Mutating a minibinder against an archaeal HEPN domain protein

The starting design is an 88-residue minibinder that lays its second and third helices against a helical surface of its target, a HEPN domain-containing protein from a Candidatus Aenigmatarchaeota archaeon. Structures and effects on binding alike are computed predictions, with nothing measured.

Target sequence: MTIVTQIDTCGKNYQMWKDRALFTNDISQARKALERAFFWLELKSAFVFLHTIEQTKGNDPETKQKLIRAKINLSKKLNEYSKEILREIETS

Starting design: DEEEAEAEEAEEAEAGAGTPAGRKAGLKTGSKLLKKSVQRSEKYASEVEELLDAGDMSSKPYSSLSKLDRTVMYVMMFLHIVLMLMAQ

Co-folded model of the target and the binder:
């Protein structure tokens, strides 16, 4: 699994939530969809940054360790987003 | 014709999910899968972070680091797929 695939998937999620924000009639739901779109855009941007580092300095073992730690931090952000989704389902 | 069949499949799934019982069952199944996926992702993240913090990773072979990287990316991709399915 490559970082380019993650960038593409984040972009697709961004577009989906942006489109929902544009086509919903409910302002509360539009705001929530936009917040989700921003999450995916920010995550995409973070992966693009890591990809650049990987392409230029990825052979260095210390850089490789830092990249893995940065990816773990992004995984934690995705976990927190997922838990927010679960909370919404459980309180509905 | 294949596009029509795929569209009909999607409509049938949405029609089933549109009923109160179908929607509740679909959300419950999806939320269980997402919860398991999050738990697995959190466990793996903690294990890798402990390895990076406690061990001397400079002594680890490059192939060991590549395996960790690949697994992190796989776990995140699976979580993305579950989240996309639940966004239906």
């Amino acid at each position: 699994m490559t970082i380019v695939t993650q960038i593409d998937t984040c972009g697709k999620n961004y577009q989906m939530w942006k489109d929902r924000a544009l086509f919903t009639n409910d302002i509360s739901q539009a705001r929530k969809a936009l917040e989700r779109a921003f999450f995916w855009l920010e995550l995409k941007s973070a992966f693009v940054f890591l990809h650049t580092i990987e392409q230029t300095k990825g052979n260095d073992p210390e850089t490789k360790q830092k990249l893995i730690r940065a990816k773990i931090n992004l995984s934690k952000k995705l976990n927190e987003y997922s838990k927010e989704i679960l909370r919404e389902i459980e309180t509905s | 014709d294949e596009e029509e069949a795929e569209a009909e499949e999607a409509e049938e799934a949405e029609a089933g999910a549109g009923t109160p019982a179908g929607r509740k069952a679909g959300l419950k199944t999806g939320s269980k899968l997402l919860k398991k996926s999050v738990q697995r992702s959190e466990k793996y993240a903690s294990e890798v972070e402990e390895l990076l913090d406690a061990g001397d990773m400079s002594s680890k072979p490059y192939s060991s680091l590549s395996k960790l990287d690949r697994t992190v990316m796989y776990v995140m991709m699976f979580l993305h797929i579950v989240l996309m399915l639940m966004a239906q």

The binder's second helix runs along the target from Arg69 to Ile89, mixing nonpolar contacts with salt bridges. Its third helix crosses from target Lys64 toward Trp40 and Arg20, passing Phe47 and Leu78. Each mutant is built on the working design, the best so far, and compared with it.

We begin with S41Y+L65W+Y74W. In the binder's second helix, Ser41 hydrogen bonds to target Ser75 and Asn79. In the third, Leu65 rests on target Lys64, Gln65 and Ile68, and Tyr74 grazes target Met1. Modeling suggests that the binder loses affinity. Tyr41 keeps the bond to Ser75 but not to Asn79, Trp65 holds only Lys64, and Trp74 meets Met1. Binder Glu42 and Ala45 also lose packing, so the larger rings may disturb the fit.

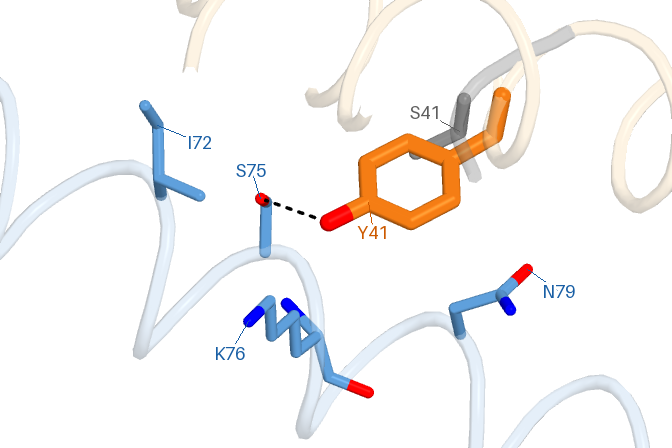
S41Y beside target Ser75, Lys76 and Asn79, with the old side chain gray, the new one orange and target residues blue. Only one of the repeated predictions is pictured each time, with dashes for its possible hydrogen bonds; the description keeps to bonds found in a majority of the models.

In K35E+E42D+M77L, binder Lys35 starts against target Leu86, Glu42 pairs with target Lys83, and Met77 touches target Met1, Thr5 and Gln6. Against the working design, this is predicted to be a much poorer binder. No reliable pose emerges. A shorter acid may miss Lys83, and glutamate may suit Leu86 poorly.

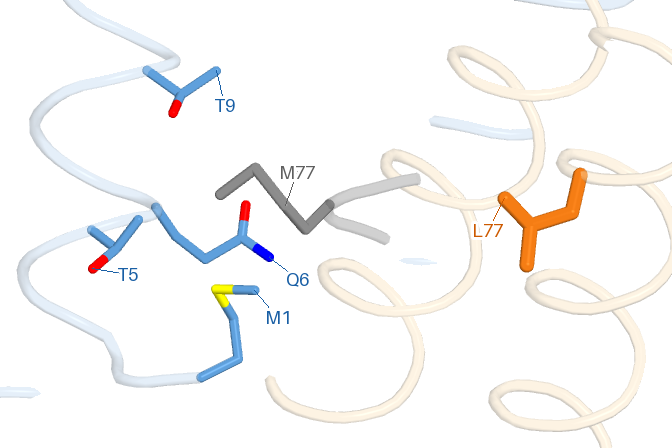
M77L overlaid on the working design's pose, near target Met1, Thr5 and Gln6.

A45P+L68M+D69I changes binder Ala45, which sits on target Ile72, Leu68, which brushes target Ile68, and Asp69, which forms a salt bridge with target Lys71. The mutant loses a great deal of predicted affinity and cannot be placed with confidence. Proline tends to break helices and isoleucine cannot pair with lysine, so either could be responsible.

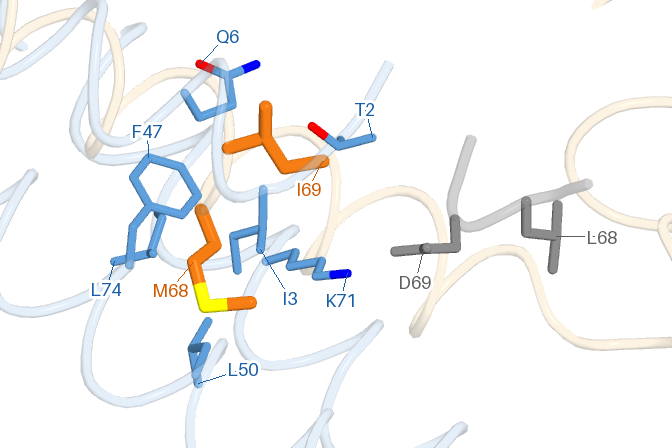
D69I and L68M overlaid on the working design's pose, with target Phe47, Lys71 and Leu74.

Y62W+L65Q+R70Q alters the third helix, where Tyr62 leans on target Lys64, Leu65 on target Lys64, Gln65 and Ile68, and Arg70 just reaches target Met1. The combination appears inconsequential for modeled binding. Trp62 still meets Lys64, the new glutamine at 65 only skims its neighbors, and Gln70 has no lasting contact. This end of the interface seems tolerant.

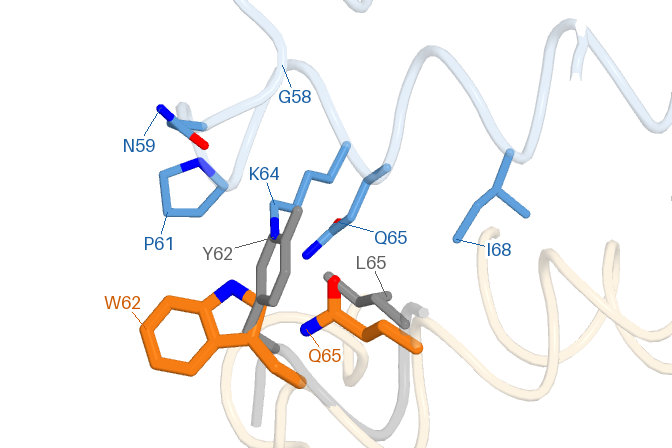
L65Q and Y62W near target Lys64, Gln65 and Ile68.

S41H+E49P+M73N replaces binder Ser41, bonded to target Ser75 and Asn79, Glu49, paired with target Lys76, and Met73, nestled among target Met1, Ile3, Gln6, Phe47 and Lys71. Of the two designs, the mutant is expected to bind far more weakly. Its pose is uncertain. Proline removes a salt bridge and probably strains the helix, while asparagine brings polarity to a largely greasy spot.

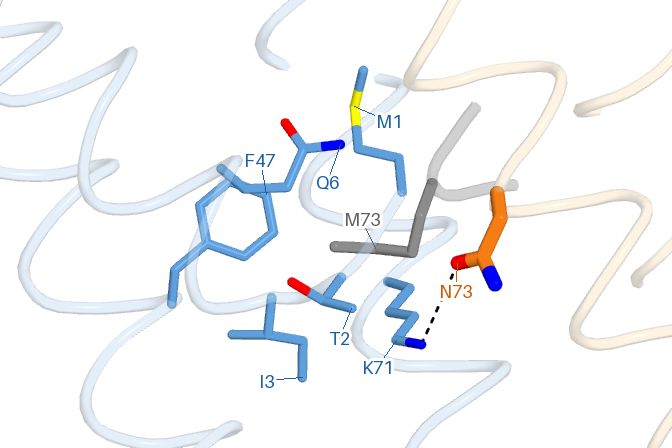
M73N among target Met1, Ile3, Gln6, Phe47 and Lys71.

V48F+M73A+L83Y involves binder Val48, on target Ile72, Met73 again, and Leu83, against target Trp40, Leu78, Tyr81 and Ser82. Modeling points to a large loss of affinity, with no dependable pose. Alanine may leave a gap near Phe47, and the rings may crowd sites that held smaller side chains.

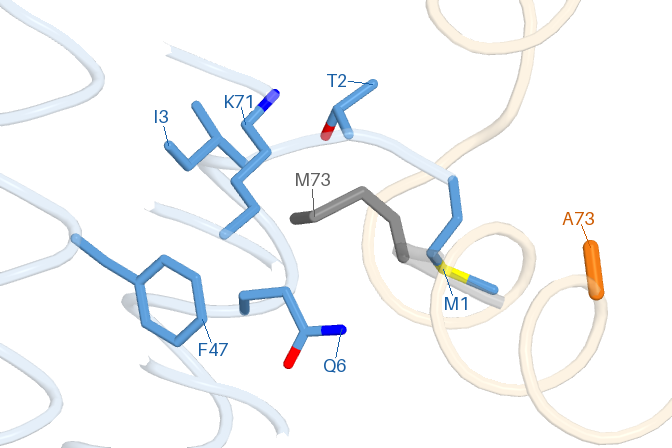
M73A overlaid on the working design's pose, with target Met1, Gln6 and Phe47.

V38A+E42D+M77L trims binder Val38, which touches target Lys83, and repeats the mutations at Glu42, that lysine's salt bridge partner, and Met77, near target Met1. The binder is predicted to be much poorer, and its placement is unresolved. Both mutants carrying E42D+M77L fare badly, which casts suspicion on the pair without separating them.

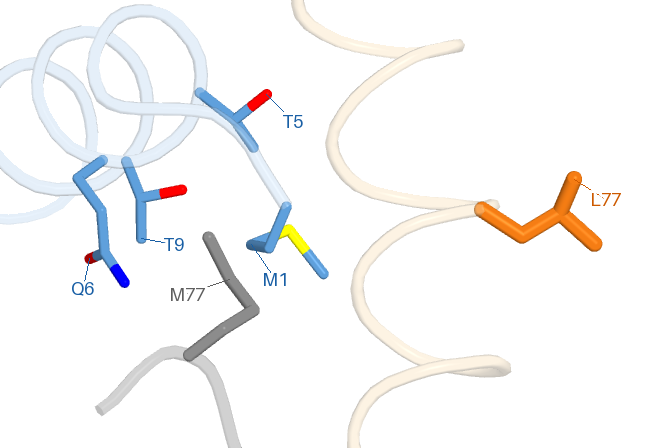
M77L overlaid on the working design's pose, beside target Thr5, Gln6 and Thr9.

D53W+L65Y+D69Y puts aromatics in place of binder Asp53 and Asp69, paired with target Arg69 and Lys71 respectively, and Leu65, on target Lys64, Gln65 and Ile68. This mutant's computed affinity drops sharply, and no convincing complex forms. Giving up both salt bridges while adding bulk probably suits this positively charged stretch poorly.

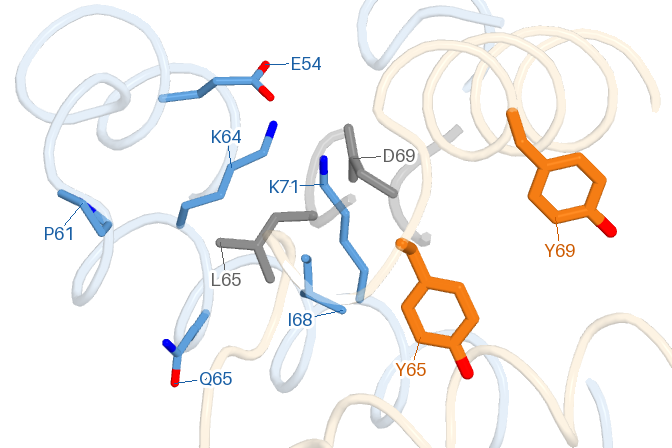
D69Y and L65Y overlaid on the working design's pose, with target Lys64, Ile68 and Lys71.

With E49V+Y62E+M84Y, the binder residues at stake are Glu49, paired with target Lys76, Tyr62, against target Lys64, and Met84, lightly touching target Thr9 and Asn13. The set appears strongly detrimental to predicted binding. There is no trustworthy pose to inspect, though losing the charge opposite Lys76 is one plausible cause.

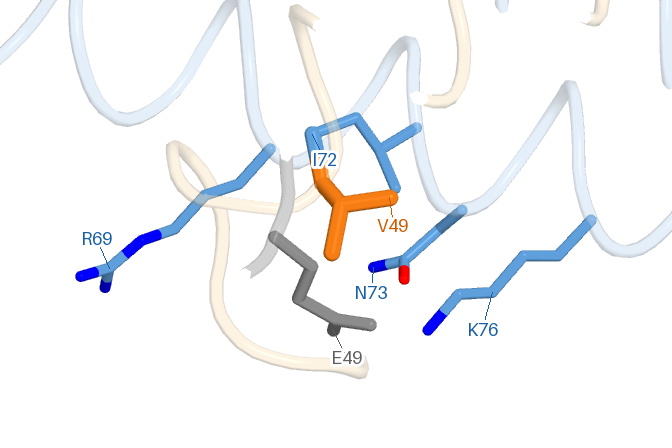
E49V near target Arg69, Ile72 and Lys76.

A45G+M77A+A87F changes binder Ala45, on target Ile72, Met77, by target Met1, Thr5 and Gln6, and Ala87, which touches target Met16 and bonds through its backbone to target Arg20. Set beside the working design, the mutant is expected to bind far more weakly. It finds no settled position. Glycine may loosen the helix, and phenylalanine may be too large for the alanine's place.

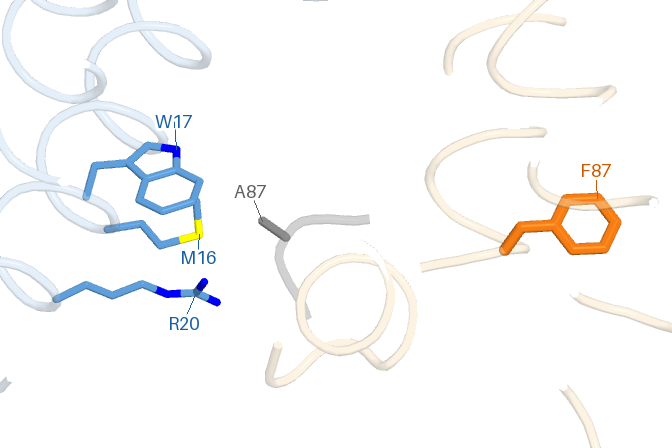
A87F overlaid on the working design's pose, with target Met16, Trp17 and Arg20.

G26A+K35L+L52A lies in the second helix, where Gly26 has no regular partner, Lys35 rests on target Leu86, and Leu52 on target Arg69. Modeling suggests a large gain in affinity, and this mutant becomes the working design. The pose shifts. Leu35 meets Leu86, the backbone of Ala52 bonds to target Gln65, and Ala26 stays clear of the target. Binder Glu49 gains a salt bridge to Arg69 and Val72 reaches target Ser75, while Ala45, Met57 and Tyr62 give up contacts. A better nonpolar match, less bulk at 52 and a steadier helix could each contribute.

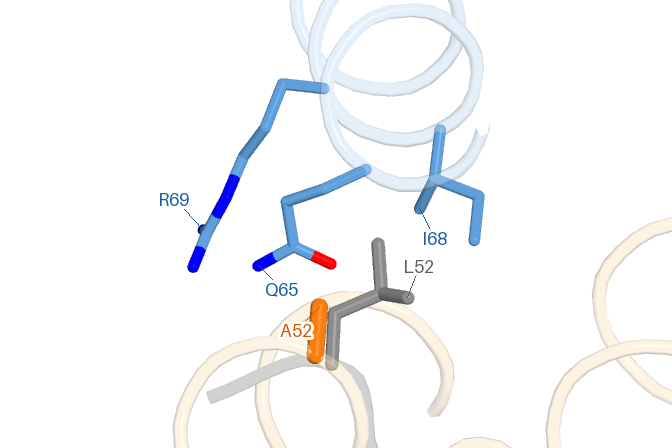
L52A beside target Gln65, Ile68 and Arg69.

S31D+V48I+L83A starts from this new pose. Binder Ser31 skims target Leu86 and Ile89, Val48 sits on target Ile72, and Leu83 now lies among target Trp17, Arg36, Trp40 and Ile85. The mutant is predicted to be a much poorer binder, without a credible pose. Alanine may underfill the tryptophan-lined site, and aspartate puts charge beside nonpolar residues.

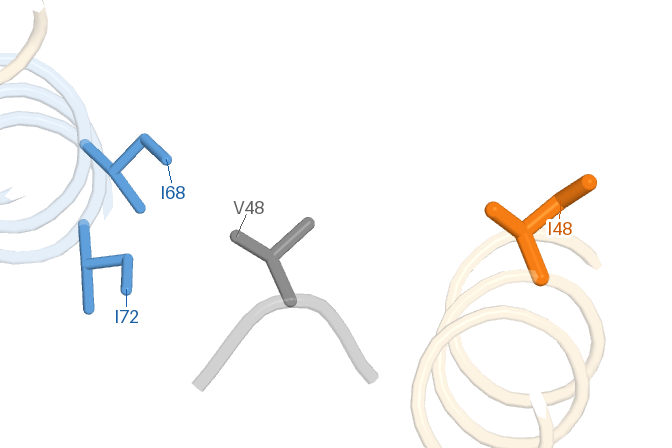
V48I overlaid on the working design's pose, with target Ile68 and Ile72.

G30A+D69E+M77V changes binder Asp69, still paired with target Lys71, along with Gly30 and Met77, neither of which holds the target in this pose. The mutant roughly keeps its predicted affinity. Glu69 preserves the salt bridge, and Ala30 and Val77 remain out of contact, though binder Glu49 lets go of target Arg69. Either acid seems able to serve Lys71.

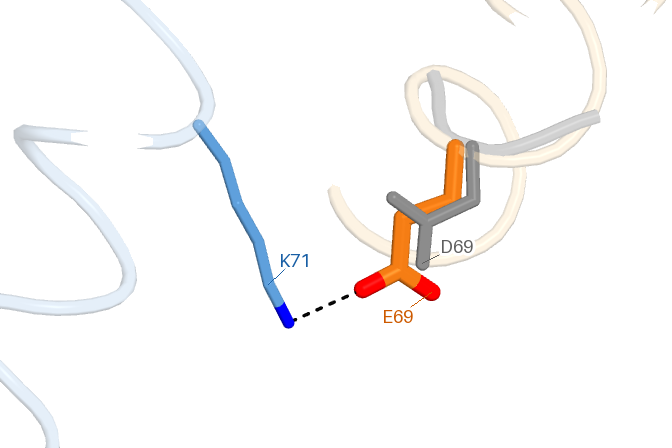
D69E opposite target Lys71.

D53T+L65I+M73F replaces binder Asp53, paired with target Arg69, Leu65, now barely reaching target Ile68 and Lys71, and Met73, on target Met1. These mutations appear to make little difference to computed binding. Thr53 only brushes Arg69, Ile65 settles against Ile68 and Lys71, and Phe73 keeps Met1. The Asp53 salt bridge may be dispensable, or the added packing may offset its loss.

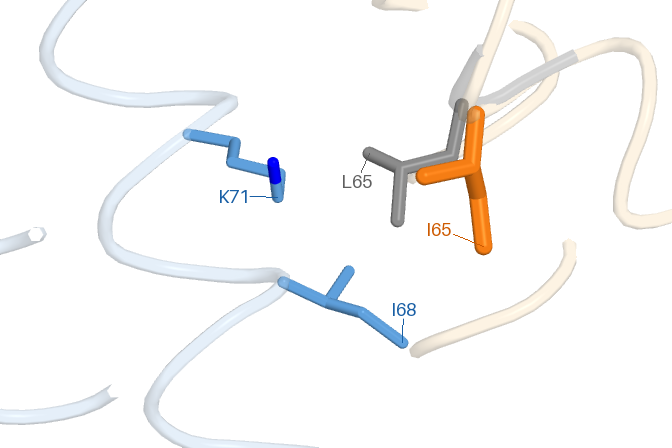
L65I with target Ile68 and Lys71.

P61L+S64V+F78H changes Pro61, Ser64 and Phe78, all in the binder's third helix and none in steady contact with the target. Of the two designs, the mutant is predicted to bind more tightly, and it becomes the working design. Leu61 reaches target Ile68 and binder Met57 regains target Gln65, while Val64 and His78 make no lasting contact. The Glu49 bridge to target Arg69 and the Ala52 backbone bond disappear. Extra packing may help, as may effects within the binder, but the contacts do not settle which.

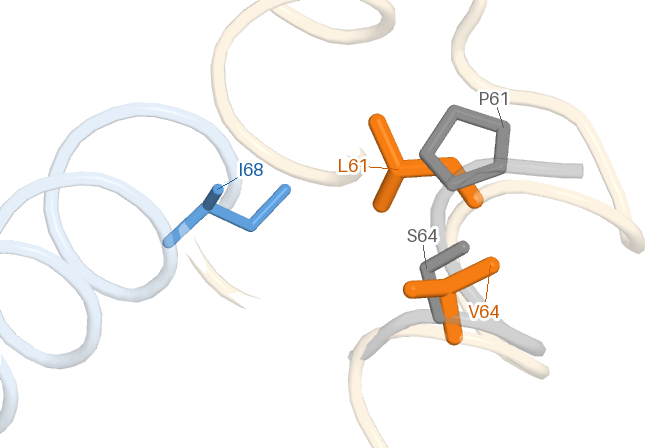
P61L and S64V near target Ile68.

A45Q+L61A+L83Y alters binder Ala45, grazing target Ile72 and Ser75, Leu61, on target Ile68, and Leu83, among target Trp17, Arg36, Trp40 and Ile85. Modeling suggests that affinity falls. Gln45 hydrogen bonds to Ser75 and Tyr83 to target Trp40 and Tyr81, but Ala61 loses contact, and binder Glu42, Asp69 and Met76 each shed some packing. The larger side chains may win their hydrogen bonds at the expense of the overall fit.

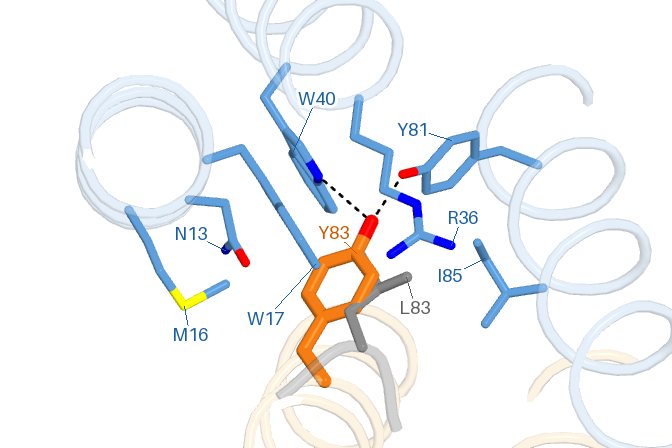
L83Y among target Trp17, Trp40, Tyr81 and Ile85.

M57L+L61A+V72I changes Met57, in a binder loop against target Gln65 and Ile68, Leu61, also on Ile68, and Val72, on target Ser75. The binder is predicted to be essentially unchanged. Leu57 touches target Pro61, Lys64 and Gln65, Ile72 adds target Leu74, and binder Ser41 and Ala52 gain hydrogen bonds. Ala61 again makes no contact, so the leucine's packing there seems modest in value or replaceable.

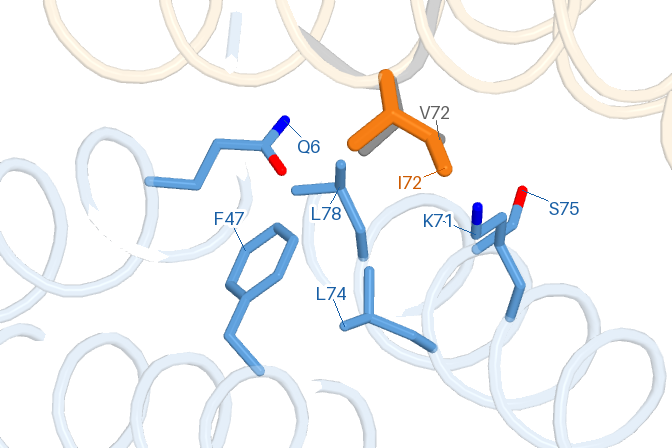
V72I beside target Leu74, Ser75 and Leu78.

L34F+V38Y+D53E replaces binder Leu34, on target Ser82 and Leu86, Val38, on target Asn79 and Lys83, and Asp53, paired with target Arg69. The mutant's expected affinity stays about level. Phe34 adds target Ile85 and Tyr38 spreads onto Ser82 and Leu86, while Glu53 only grazes Arg69. Binder Glu49 picks up that arginine, but Glu42 loses its bridge to Lys83. The gains and losses seem to cancel.

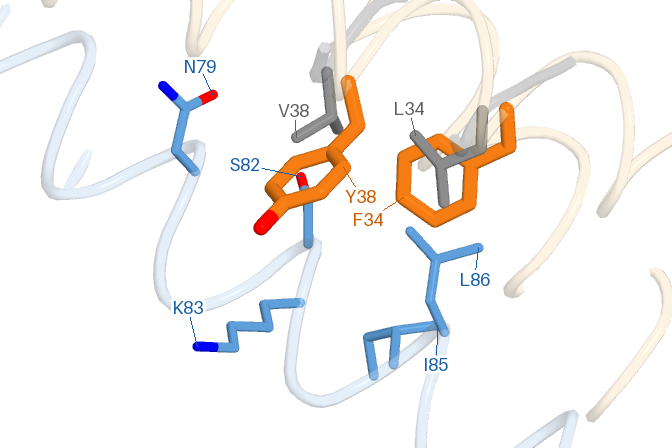
V38Y and L34F with target Ser82, Lys83, Ile85 and Leu86.

The best design overall carries G26A+K35L+L52A and P61L+S64V+F78H. It is predicted to bind far better than the starting design, with a confidently modeled interface.

Final design: DEEEAEAEEAEEAEAGAGTPAGRKAALKTGSKLLLKSVQRSEKYASEVEELADAGDMSSKLYSVLSKLDRTVMYVMMHLHIVLMLMAQ

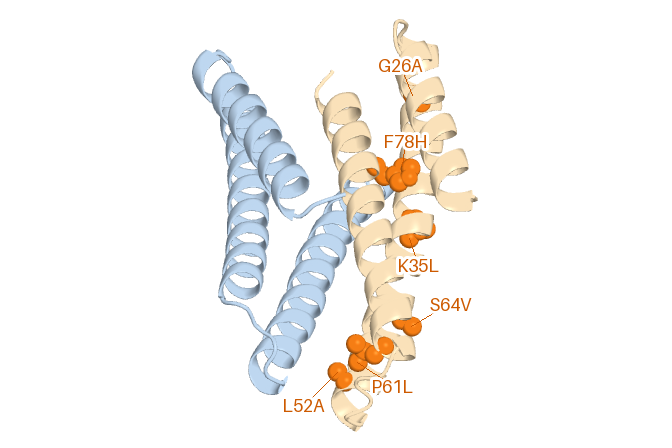
The final complex, with the target pale blue, the binder pale orange and side chains that differ from the start as orange spheres.

The predictions favor a binder that covers this target's nonpolar patches with well-fitting side chains. Binder Met76, Leu79 and Leu83 span the surface formed by target Trp17, Phe39, Trp40, Leu43, Phe47, Leu78 and Ile85. Positions 76 and 79 are never varied, while leucine is the favored choice at 83, where mutants containing alanine or tyrosine fare worse. Binder Leu27, Leu34 and Leu35 cover target Leu86 and Ile89, and Val48 suits target Ile72.

They also favor acids facing the target's positive charges, with binder Glu42 at Lys83, Glu49 at Lys76 and aspartate or glutamate at 69 for Lys71. Binder Ser41 and His80 supply hydrogen bonds to target Asn79 and Asn13. Positions 53 and 65 are more forgiving, and 73 accepts methionine or phenylalanine. The modeled results argue against proline or glycine in the middle of the second helix, small or polar residues at 73, and bulky rings at 41, 48 and 87. Because every mutant combines several mutations, these preferences remain inferences.